# Nanobody edits against phosphoribosylamine--glycine ligase

The target is Corynebacterium phosphoribosylamine--glycine ligase, possibly one domain of it: MSSVFTKIINGELPGRFIYRDDKVAAFLTIEPVAYGHTLVVPVEEVDKWTDIDQATWADMNDIAQQIGDGVIECFGSERAGYMIAGFEVPHAHIHIFPANDMSGYNLSTIMAADETDPAKMDDAAAKLRNFLGTDQNGYLP

The starting nanobody, numbered sequentially along its chain: QVQLQESGGGLVQPGGSLRLSCAASGSISSLIAMGWYRQPPGKQREWVATILPDDGTNYADSVKGRFAISRDNAKNTVYLQMNDLKPEDTAVYYCNAMNRKGDSWGQGTQVTVSS

A model of the two together, with the target as the first chain:
């Protein structure tokens, strides 16, 4: 059994990767609150973030902070939102998103997958990759 | 909550073709993907192909150009057309259906490619 995020990491489902290495992956959510909304996840499938290995957790937050800088720079938001919920997909994930007020923390404001513009999603991924210096698959050179 | 029933497996000579079918029933409106996996003798289960609700498809490198996944929405059935079969394709083939909480598996159908 594997989570939907493990399937994305393994290439079985599509994903717009921003960053990846052996321990951490980051990719755009398909149901963003705003373009640039990124999920930072451990490559190892761990359900609860409190159970993540401490070294991996530290690496995840280092990447989350860089992506936070990226969303502010690339999308001009006042802040980057940071949230963990974890009640739907049993694979730990940190939400990082452009935010100008508390509405970004309201899950009722997400765009459904069929409400997103694929060209804007591709553009958001390209901007964040360029900011981090990663290739189209999320790897550093 | 989702039930999957595979059919179409069998014995075939190298270079031959088979079409696998997977009928889905139950709570299928929440599915985000369907696909096929296979387990060769003595090996771990491996991914073969995926089909998305918008009919987007993806394939493992080992089967690209030879296998095609498709769907008949009227019958809630996903197919795997396997052409130019090789002995290395011998495996139990499993249908898979994915939602946000996890996935569901069929019982598997044996495909044997042997002269």

Each variant's structure and change in binding are computed predictions, not measurements.

## CDR2 and the tip of CDR3

Problem: Round 1 makes L52Y/K101R. In CDR2, L52 rests against target P14, while K101 in CDR3 hydrogen-bonds to target F87's backbone. How does the variant fare?

Solution: It ranks far lower than the starting sequence, which remains the parent. No reliable pose emerges. Tyrosine may be too bulky beside P14, but either edit could be responsible.

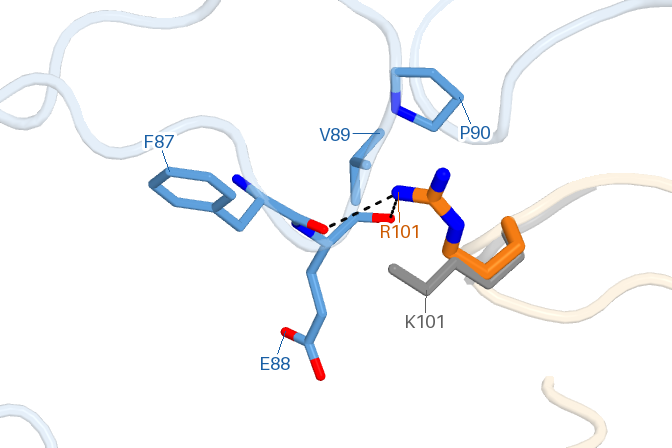
K101R near target F87, E88, V89 and P90, with the old side chain gray, the new one orange and target residues blue. These views use one predicted model apiece and draw its polar contacts as dashes; the text goes by what most predictions agree on, which may be fewer bonds.

Problem: Round 2 makes N58V/K101R. N58 in CDR2 hydrogen-bonds to target G11's backbone, and K101 to F87's. What happens?

Solution: Predicted affinity is higher, and this becomes the parent sequence. V58 only grazes target G11 and P14, while R101 keeps its backbone bond and adds packing against target E88. Neither edit can take sole credit, but L52Y now looks the likelier culprit in round 1.

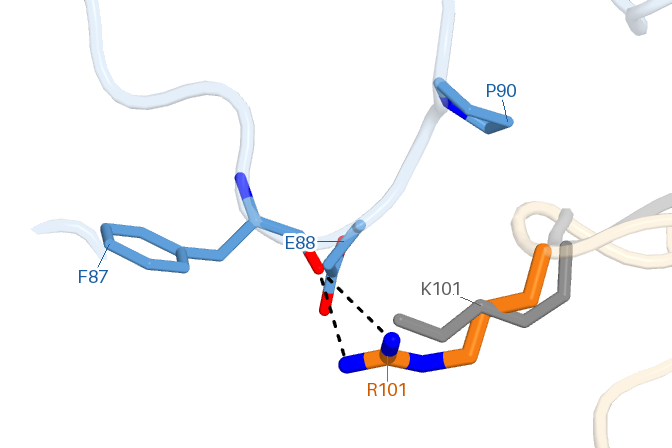
K101R beside target F87, E88 and P90.

## Around target K7, E12 and E88

Problem: Round 3 makes A33E/T50D. A33 in CDR1 brushes target L13, and T50 in CDR2 hydrogen-bonds to target E12's backbone. What do two acids do here?

Solution: They are expected to hurt greatly, so the parent stays. The pose is uncertain, though repulsion from the acidic E12 is plausible.

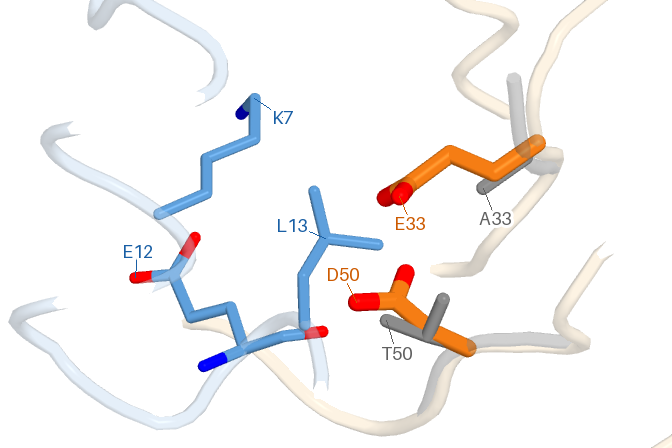
T50D/A33E laid onto the parent's pose, with target K7, E12 and L13.

Problem: Round 4 makes T50S/R101S. T50 bonds to target E12's backbone, while R101 engages target F87 and E88. How do serines compare?

Solution: The pair ranks lower and is dropped. S50 retains the hydrogen bond, but S101 hardly reaches target E88 and P90. The cost could come from either position, including the loss of threonine's methyl group.

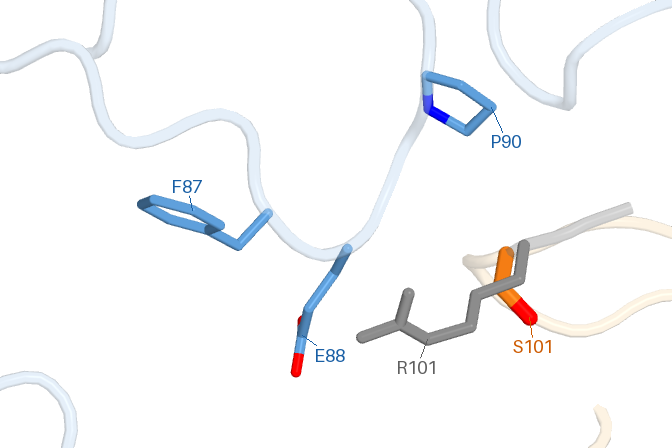
R101S with target F87, E88 and P90.

Problem: Round 5 makes I32L/D103S. I32 in CDR1 packs against target V4, and D103 in CDR3 forms a salt bridge with target K7. What is the effect?

Solution: Predicted affinity is far lower, leaving the parent unchanged. There is no dependable pose. Losing the charge that pairs with K7 is a likely cause, although I32L may contribute.

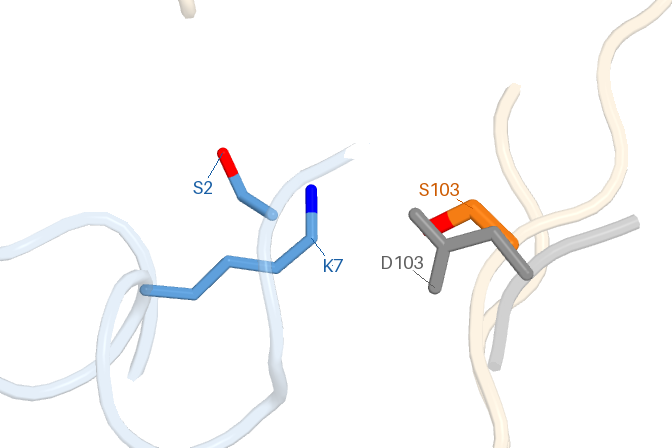
D103S near target S2 and K7.

Problem: Round 6 makes T50Y alone, replacing the threonine bonded to target E12's backbone. How does a ring fare?

Solution: It ranks lower and is not kept. Y50 loses that bond, hydrogen-bonds to target K7 and packs against K7, E12 and L13. Binder M98 shifts from target L13 to S3. The extra contacts apparently fail to repay the disturbance.

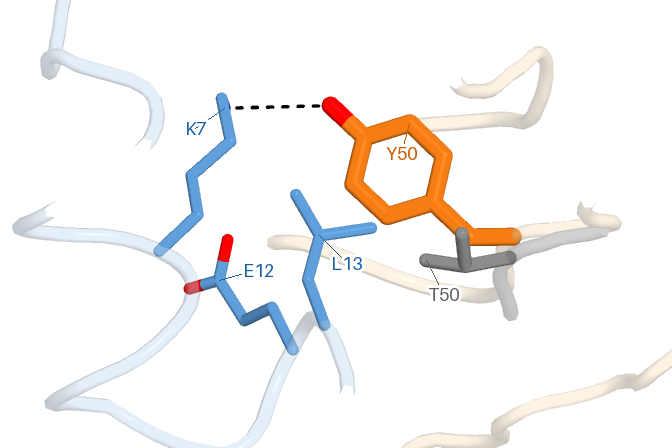
T50Y among target K7, E12 and L13.

Problem: Round 7 makes R100L/R101A in CDR3. R100 forms salt bridges with target E31 and E88 and packs against E88 and V89. R101 contacts target F87 and E88. What does removing both charges do?

Solution: Predicted affinity is about the same, and the parent is retained. L100 preserves the packing, while A101 only skims target E88 and P90. The salt bridges seem dispensable, perhaps because water competes for these charges.

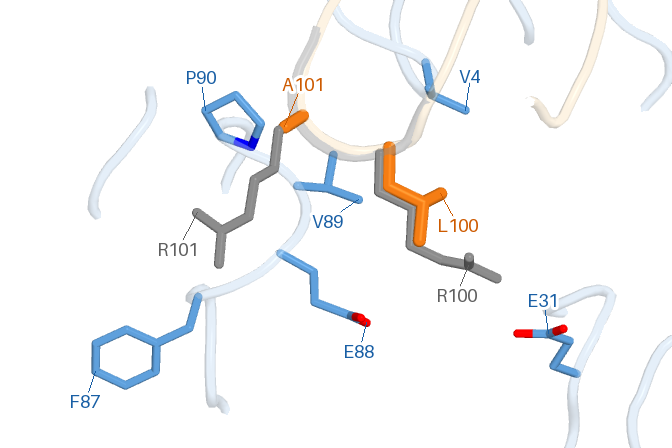
R100L/R101A with target V4, E31, F87, E88, V89 and P90.

Problem: Round 8 makes T50D/R101K. T50 bonds to target E12's backbone, and R101 bonds to target F87's while resting on E88. Where does this pair rank?

Solution: It ranks far lower and is discarded. K101 keeps arginine's contacts, but D50 trades its backbone bond for contact with target L13. Binder N96 gains a bond to target K7, and M98 moves from L13 to S3. As in round 3, an acid near E12 is the main suspect.

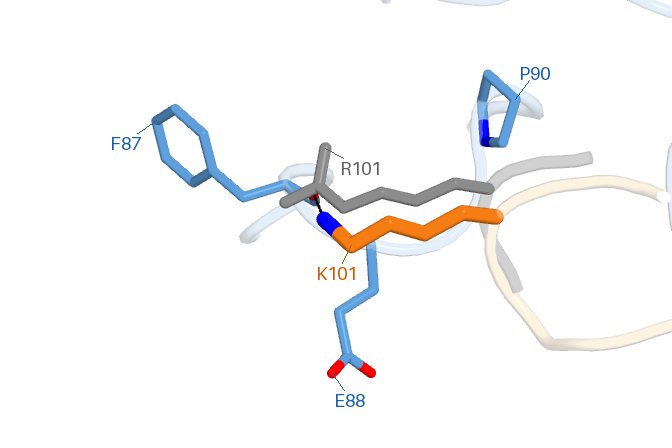
R101K beside target F87, E88 and P90.

Problem: Round 9 makes L52Y/D103W. L52 lies against target P14, and D103 pairs with target K7. What follows from two aromatics?

Solution: Predicted affinity falls sharply, so the parent stands. No trustworthy pose forms. Crowding at P14 and loss of the salt bridge are both plausible and cannot be separated.

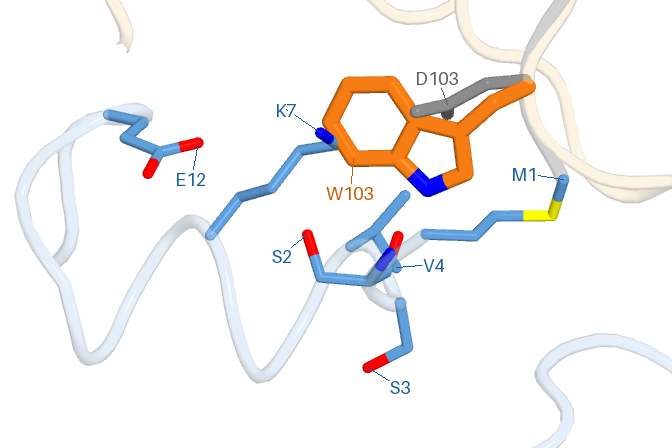
D103W laid onto the parent's pose, with target M1, S2, S3, V4, K7 and E12.

## Around target V4 and L13

Problem: Round 10 makes N96L in CDR3. In the parent, N96 has only marginal contact with target K7. Does the edit matter?

Solution: It is expected to help and joins the parent sequence. L96 also scarcely meets K7, so its own contacts do not explain the gain. Binder I32 now packs against target L13, suggesting an indirect effect on loop positioning.

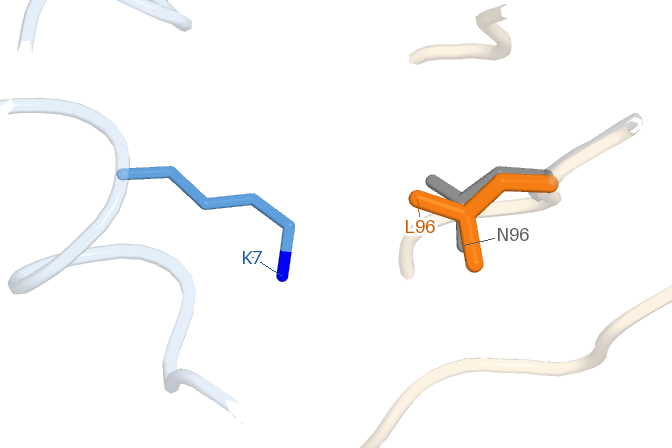
N96L near target K7.

Problem: Round 11 makes V58L/N99G. V58 grazes target G11 and P14, and N99 in CDR3 grazes target V4. How does the variant compare?

Solution: It ranks higher, and both edits carry forward. L58 packs against target L13, while G99 remains peripheral. Leucine's longer reach may improve hydrophobic packing, though glycine could also ease the loop's bend.

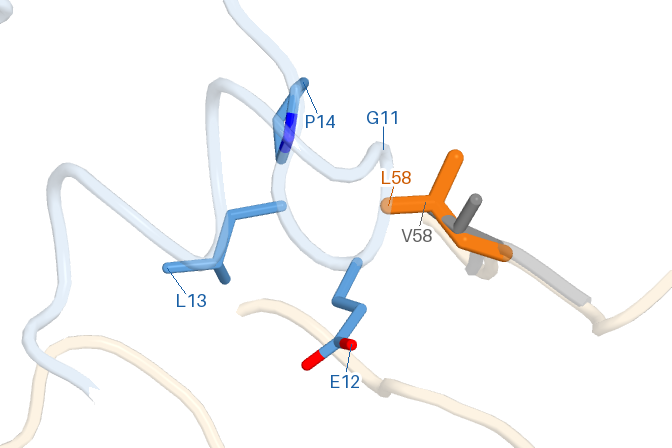
V58L with target G11, E12, L13 and P14.

Problem: Round 12 makes I32Y/M98F. I32 packs against target V4 and L13, and M98 in CDR3 against target K7 and L13. What do rings do here?

Solution: They are expected to hurt badly, and neither is kept. Y32 additionally reaches target I8 and I30, and F98 keeps methionine's partners. Binder L58 gains contact with target P14, and W105 with target M1. These contacts do not explain the drop, though rigid rings may fit poorly.

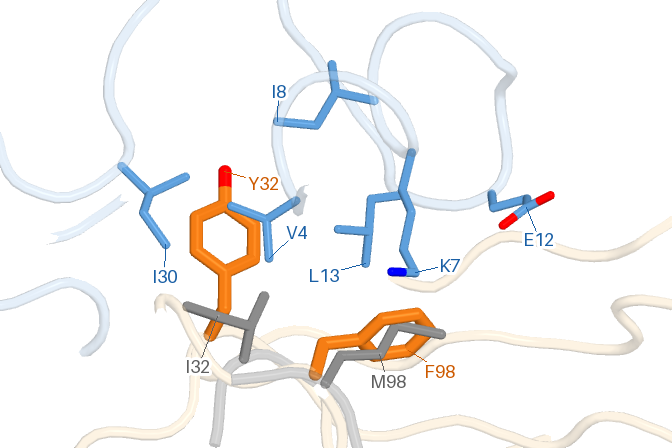
I32Y/M98F among target V4, K7, I8, E12, L13 and I30.

## CDR3 and position 58

Problem: Round 13 makes R101A alone. R101 bonds to target F87's backbone and packs against E88. What changes?

Solution: The ranking is essentially unchanged, and the parent keeps R101. A101 makes only faint contact with target E88 and P90. Arginine's interactions therefore seem to add little here, echoing round 7.

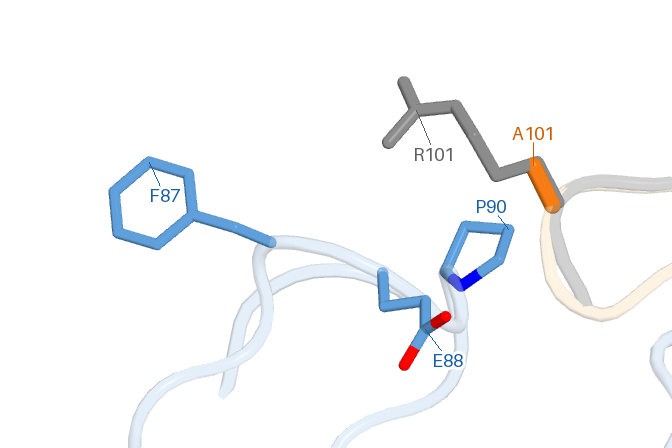
R101A with target F87, E88 and P90.

Problem: Round 14 makes R100P. R100 now forms a salt bridge with target E31 and packs against E88 and V89. How does proline fare?

Solution: Predicted affinity is lower, so R100 stays. P100 only brushes target E88, V89 and P90, while binder W105 gains contact with target M1. Since leucine was tolerated in round 7, lost packing or a constrained backbone is a likelier cause than lost charge.

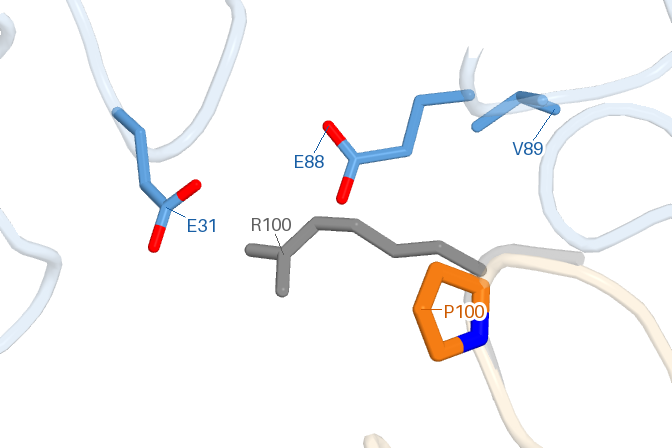
R100P near target E31, E88 and V89.

Problem: Round 15 makes M98F/R101Y. M98 lies against target K7 and L13, and R101 contacts target F87 and E88. What is the result?

Solution: The variant ranks far lower and is set aside. F98 retains both partners. Y101 loses the F87 bond but hydrogen-bonds to E88 and packs against it. M98F is shared with round 12, which suggests methionine's flexibility matters, although the edit is never tested alone.

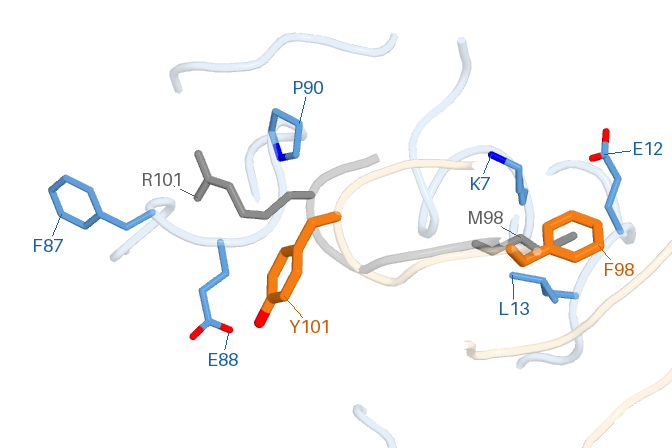
M98F/R101Y with target K7, E12, L13, F87, E88 and P90.

Problem: Round 16 makes L58F/L96N. L58 packs against target L13, and L96 sits at the fringe of target K7. How does this pair do?

Solution: It is expected to hurt, and the parent is kept. F58 packs against target P14 instead of L13, and N96 remains marginal. Binder Y37 gains a bond to target K7 and packing against E12. Undoing round 10 may explain the loss, as may leaving L13.

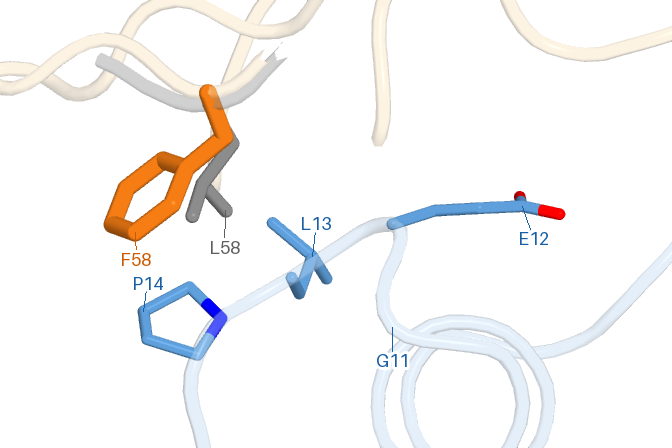
L58F beside target G11, E12, L13 and P14.

## What the target wants

The best design comes from round 11 and carries N58L/N96L/N99G/K101R. It ranks far higher than the start, and its modelled interface is confident.

Its sequence is: QVQLQESGGGLVQPGGSLRLSCAASGSISSLIAMGWYRQPPGKQREWVATILPDDGTLYADSVKGRFAISRDNAKNTVYLQMNDLKPEDTAVYYCLAMGRRGDSWGQGTQVTVSS

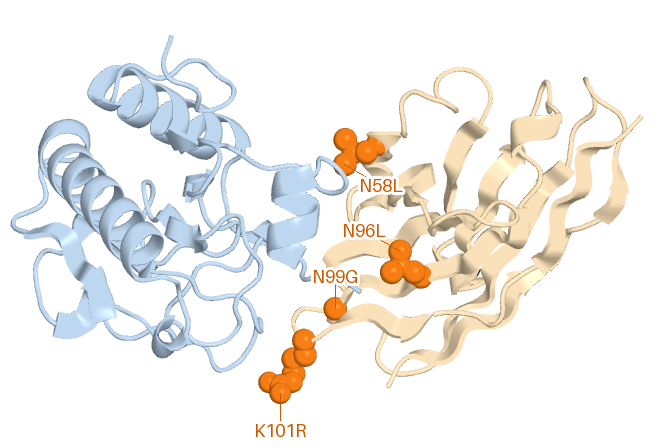
The final complex, with the target pale blue, the binder pale orange and side chains that differ from the start as orange spheres.

The predictions favor aliphatic side chains around the target's hydrophobic patch: binder I32 on V4 and L13, L58 on L13, M98 on K7 and L13, and L52 on P14. Leucine is also preferred to asparagine at 96, apparently indirectly.

Polar contacts complete this core. Binder D103 pairs with target K7, and T50 bonds to target E12's backbone. Framework residues Y37 and W47, never edited, respectively hydrogen-bond to E12 and pack against it. Near target E88 and V89, position 100 seems to need packing more than charge, and 101 tolerates alanine.

The predictions disfavor tyrosine at 50 and proline at 100. On the less certain evidence of paired edits, they also argue against an acid at 50, removing the acid at 103, and aromatic rings at 32, 52, 58 and 98.